# Side-chain edits to a minibinder against a DUF5801 protein

The target was a DUF5801 repeats-in-toxin domain-containing protein from Gammaproteobacteria.

Target sequence: MTATALTTDGDGDTATASERIDLGGNVRFADDGPSVAVNVGNEAGILLTTQDADTIGTATDAAVTSANFGNVFSNTPNYGADGAGSTVMSYSLGLIAASGADSGLDSNGSNIYLYDISGTIVGSTSATQAGVNAGNTVFDLSVDGAGVVTLRQYAEIDHPIADDPSASGAPFDDQLAVLGNNLVSLTATALTTDGDGDTATASERIDLGGNVRFADDGPSV

Starting binder sequence: SDDSDDEAFEVLLEMFEEAAEEVLENGENEASFFFWFALALNALEKKGPGVNADEYYAEFKKASADERRDIMAAFFEALKKAAESS

All structures and binding outcomes here are predictions from a modeled interface, not measurements.

## Edges of the interface

The first candidate changed K to Q at position 46, in the binder's helix 2, and its affinity was predicted to fall. K46 had rested against target G119, whereas the variant could not be placed reliably on the target. Glutamine is shorter and uncharged, but that single contact did not explain the loss. The starting design remained the parent sequence.

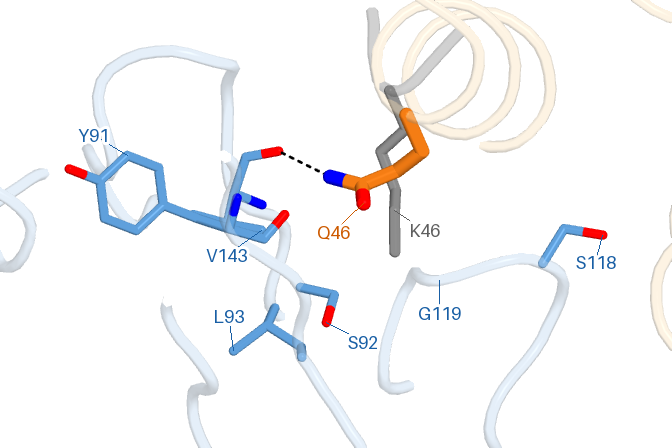
K to Q at position 46 near target Y91, G119 and V143, with the old side chain gray, the new one orange and target residues blue. These views use one predicted model apiece and draw its polar contacts as dashes; the description keeps to bonds found in a majority of the models.

With A to L at position 31, also in helix 2, predicted binding weakened. A31 had only grazed the target's loop residues A59 and A134, and the variant's binding geometry was uncertain. Leucine may have been too bulky for the space between these loops. Alanine was retained.

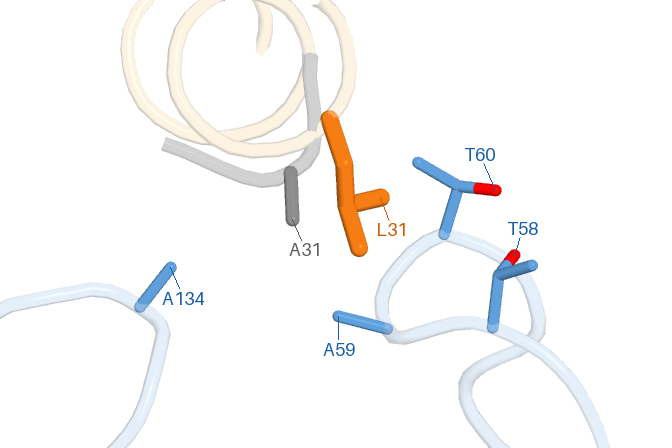
A to L at position 31 near target A59, T60 and A134, with the variant laid onto the parent's pose.

For the candidate with S to I at position 32, computed affinity decreased. S32 had lain just within reach of target A134, and the variant had no well-defined placement. A branched hydrocarbon side chain, unable to form hydrogen bonds, may have suited this loop poorly. The edit was dropped.

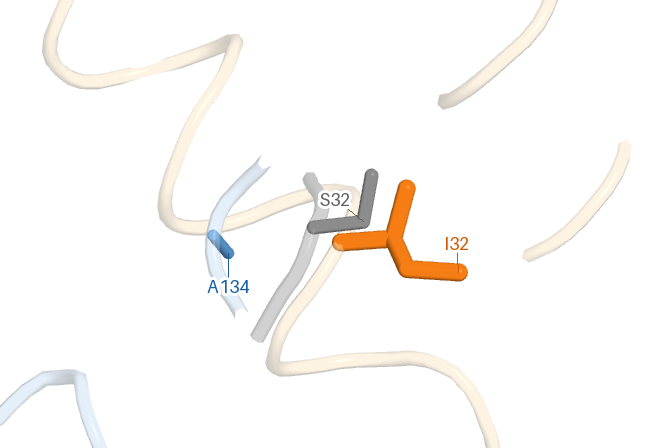
S to I at position 32 beside target A134, with the variant laid onto the parent's pose.

In models of the complex, the candidate with F to S at position 9, in helix 1, bound less favorably than the parent sequence. F9 had made only slight contact with target S118, yet without the ring no dependable arrangement emerged. So small a contact did not account for the result, and F9 was kept.

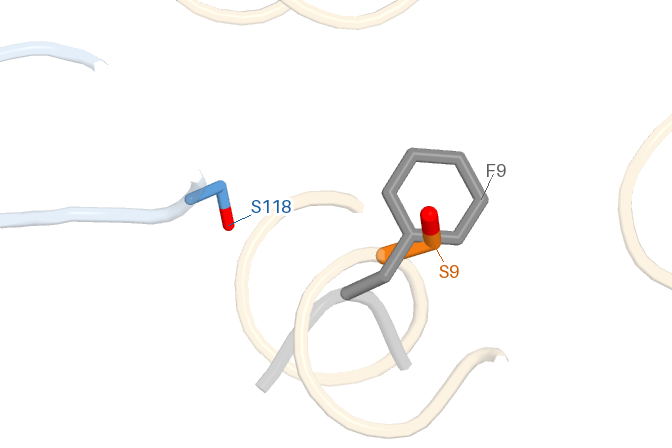
F to S at position 9 beside target S118.

## The binder's helix 4

Our calculations indicated that I to M at position 71 strongly favored complex formation. Neither residue made sustained contact with the target, so direct interactions did not explain the gain. Methionine is unbranched and more flexible than isoleucine, and it may have altered how the binder's helices settled together. This candidate became the parent sequence.

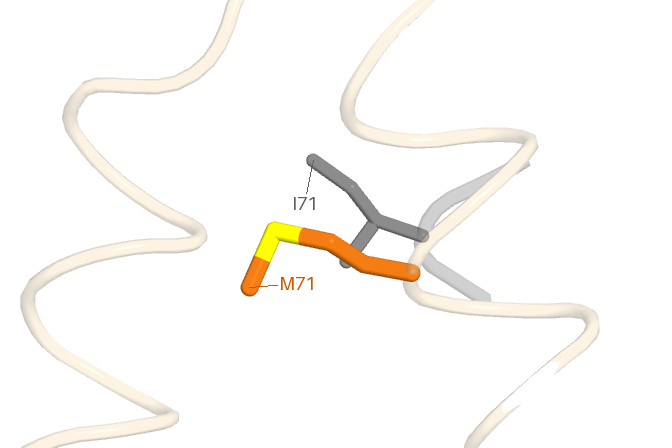
I to M at position 71, with the earlier binder laid onto the variant's pose and no target residue close enough to draw.

## The middle of helix 2 and the helix 1 flank

Where F was changed to D at position 34, predicted affinity dropped sharply. F34 had packed against target T60, but D34 made no lasting contact. Two more distant interactions also disappeared: binder E45 against target D144, and a hydrogen bond from binder D54 to target T150. A short, charged side chain probably could not replace the ring's nonpolar surface, and the wider losses suggested that F34 helped seat the binder. It was retained.

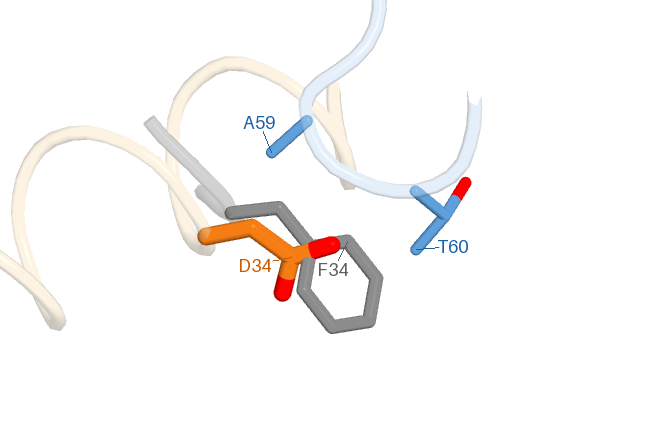
F to D at position 34 near target A59 and T60.

A binder carrying N to D at position 42 was predicted to lose much of its affinity. N42 had formed a hydrogen bond with target T120 and lain against S142, both strand residues. The variant could not be positioned with confidence. Aspartate is similar in shape, but it lacks the amide's hydrogen-bond donor and brings negative charge toward a surface that includes target D140 and D144. Either difference could have contributed, and the parent sequence stood.

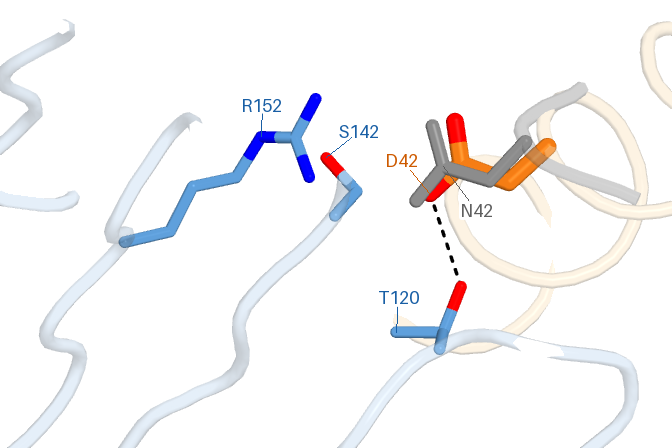
N to D at position 42 near target T120, S142 and R152.

With F to Y at position 35, modeled binding weakened greatly. F35 had nestled against target V132, N133, A134 and T137, while the variant's placement was unresolved. Tyrosine adds only a hydroxyl, which suggested that this loop site was closely fitted to phenylalanine and had little tolerance for extra length or polarity. The edit was not kept.

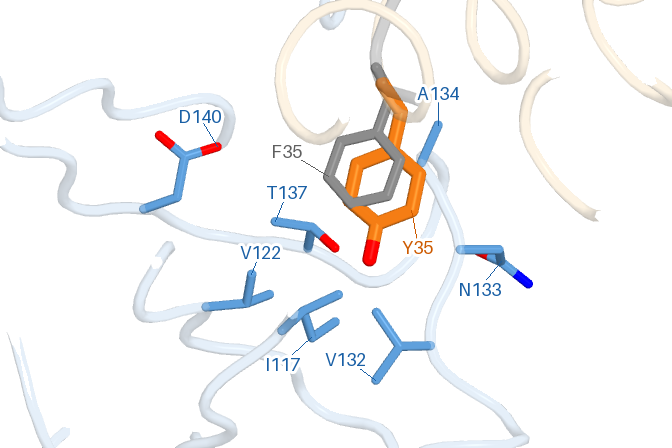
F to Y at position 35 near target V122, V132, N133, A134 and T137, with the variant laid onto the parent's pose.

The predicted affinity of the candidate with F to Y at position 9 decreased steeply. The parent's F9 merely brushed target S118, and the variant yielded no trustworthy binding geometry. Keeping an aromatic ring was therefore not sufficient, although the contacts did not show why. F9 stayed.

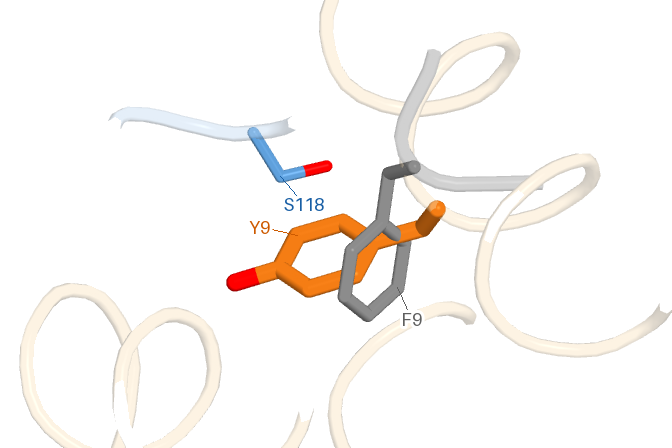
F to Y at position 9 beside target S118.

In the modeled complex, the candidate with F to L at position 35 bound far less favorably than the parent sequence. No reliable arrangement replaced the packing of F35 on the target's V132 to T137 loop. Leucine is hydrophobic but smaller and not flat. Together with the tyrosine result, this implied that the site needed phenylalanine's particular shape, and F35 was retained.

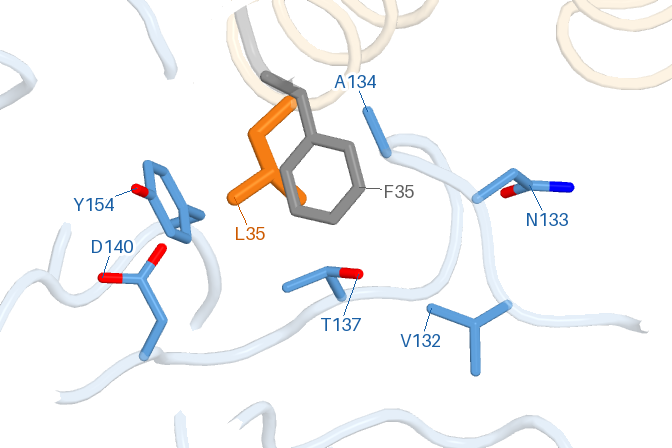
F to L at position 35 near target V132, N133, A134 and T137.

## Around the target's A134 loop and strands

Calculations indicated that S to N at position 32 favored complex formation. Whereas S32 had scarcely reached target A134, N32 packed against it and formed a hydrogen bond to its backbone. Binder A8 also gained a backbone hydrogen bond to target S118. The longer polar side chain apparently reached a backbone group that serine did not engage and that isoleucine could not bond to. This candidate, carrying M71 and N32, became the parent sequence.

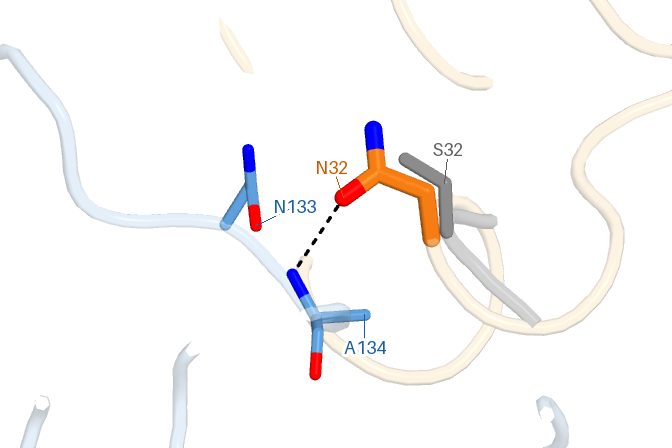
S to N at position 32 beside target N133 and A134.

When K to Q at position 46 was made in this new parent, predicted affinity was roughly preserved. Here K46 hydrogen-bonded to the backbone of target Y91 and rested on G119. Q46 kept the Y91 bond and added one to the V143 backbone, but the G119 packing was lost, as was the bond between binder A8 and target S118. These changes may have offset each other. The same edit had been unfavorable in the starting design, so its effect appeared to depend on the surrounding sequence. K46 was kept.

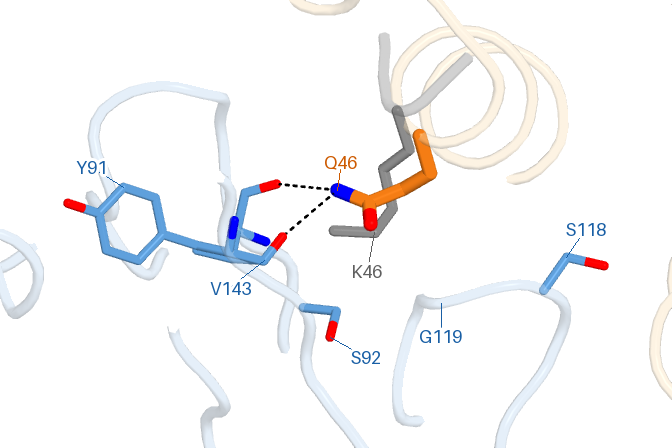
K to Q at position 46 near target Y91, G119 and V143.

A binder carrying F to L at position 9 was expected to have much lower affinity. L9 touched target S118 as lightly as F9 had, so the contacts again offered no explanation. Serine, tyrosine and leucine had all fared worse than phenylalanine, possibly because F9 supported the binder's own packing. The parent sequence was unchanged.

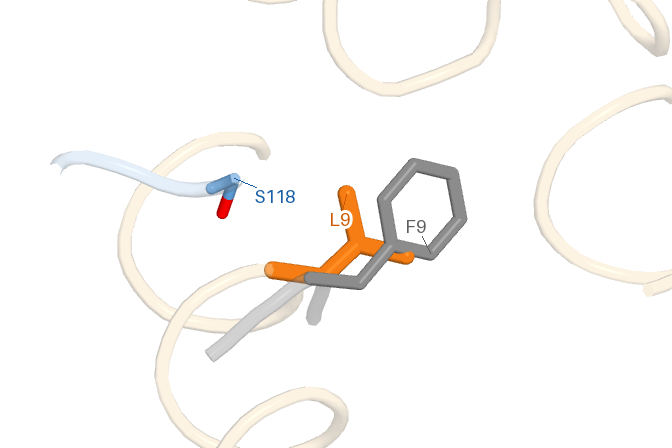
F to L at position 9 beside target S118.

With A to L at position 38, in helix 2, predicted binding improved. A38 had only skimmed the target's strand residue R152, whereas L38 packed against it, and binder F35 gained contact with target V122. Although arginine ends in a charged group, its hydrocarbon stem offers a packing surface, and leucine probably filled space that alanine had left open. The edit joined M71 and N32 in the parent sequence.

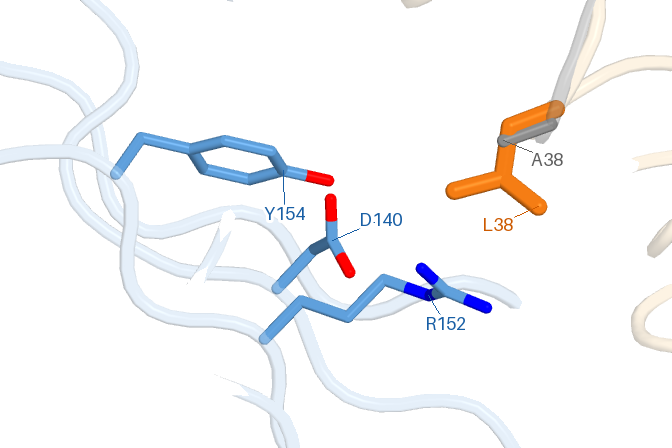
A to L at position 38 near target D140, R152 and Y154.

For the candidate with V to L at position 23, in helix 1, computed affinity was essentially maintained. Neither side chain had persistent contact with the target, consistent with a conservative exchange away from the interface. The edit was not carried forward.

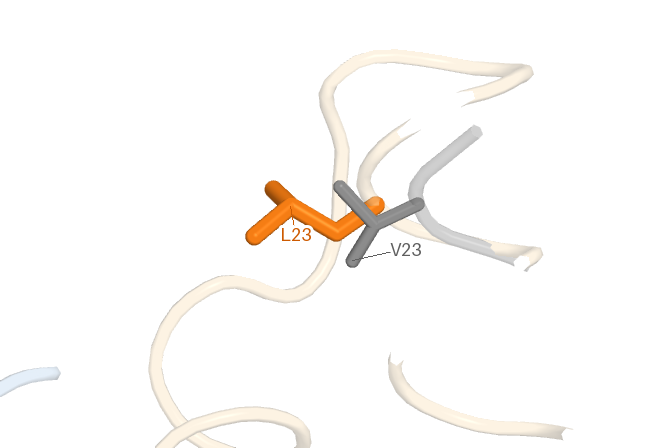
V to L at position 23, with no target residue close enough to draw.

## The interface as a whole

The best design combined S to N at position 32, A to L at position 38 and I to M at position 71. It was predicted to bind far better than the starting design, with a confidently modeled interface.

Final binder sequence: SDDSDDEAFEVLLEMFEEAAEEVLENGENEANFFFWFLLALNALEKKGPGVNADEYYAEFKKASADERRDMMAAFFEALKKAAESS

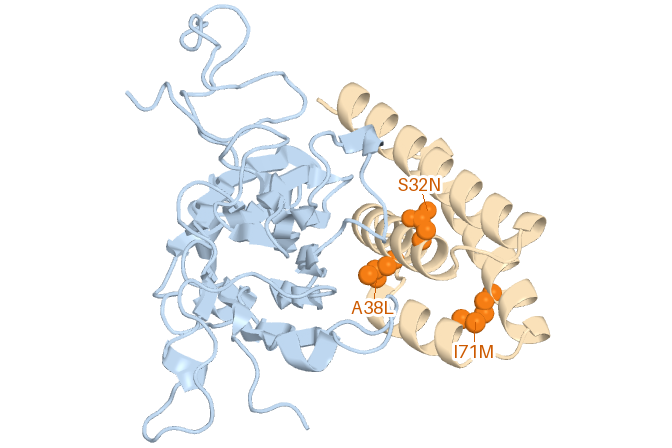
The final complex, with the target pale blue, the binder pale orange and the side chains that differ from the start shown as orange spheres.

The predictions favored an interface carried mainly by the binder's helix 2, with closely fitted hydrophobic side chains. Position 35 called for phenylalanine, which lay against target V122, V132, N133, A134 and T137. Leucine at position 38 suited target R152, and phenylalanine at position 34 was much preferred to aspartate. Binder W36 and L39 covered target I117, although neither was varied.

Polar positions did well with side chains able to donate hydrogen bonds: asparagine at 32 for the target's A134 backbone, asparagine at 42 for target T120, and lysine at 46 for the target's Y91 and V143 backbones. Glutamine at 46 was at best equivalent. In helix 3, binder D54 hydrogen-bonded to target T150 and formed a salt bridge with R152, against which binder Y57 also packed. Binder E45 sat close to the like-charged target D144, a possible liability that was not tested.

The models disfavored aspartate at positions 34 and 42, leucine at 31, isoleucine at 32, and every replacement tried for F9 or F35. They also favored keeping F9 and M71 despite little or no target contact, so positions at or beyond the edge of the interface could not be assumed free to change.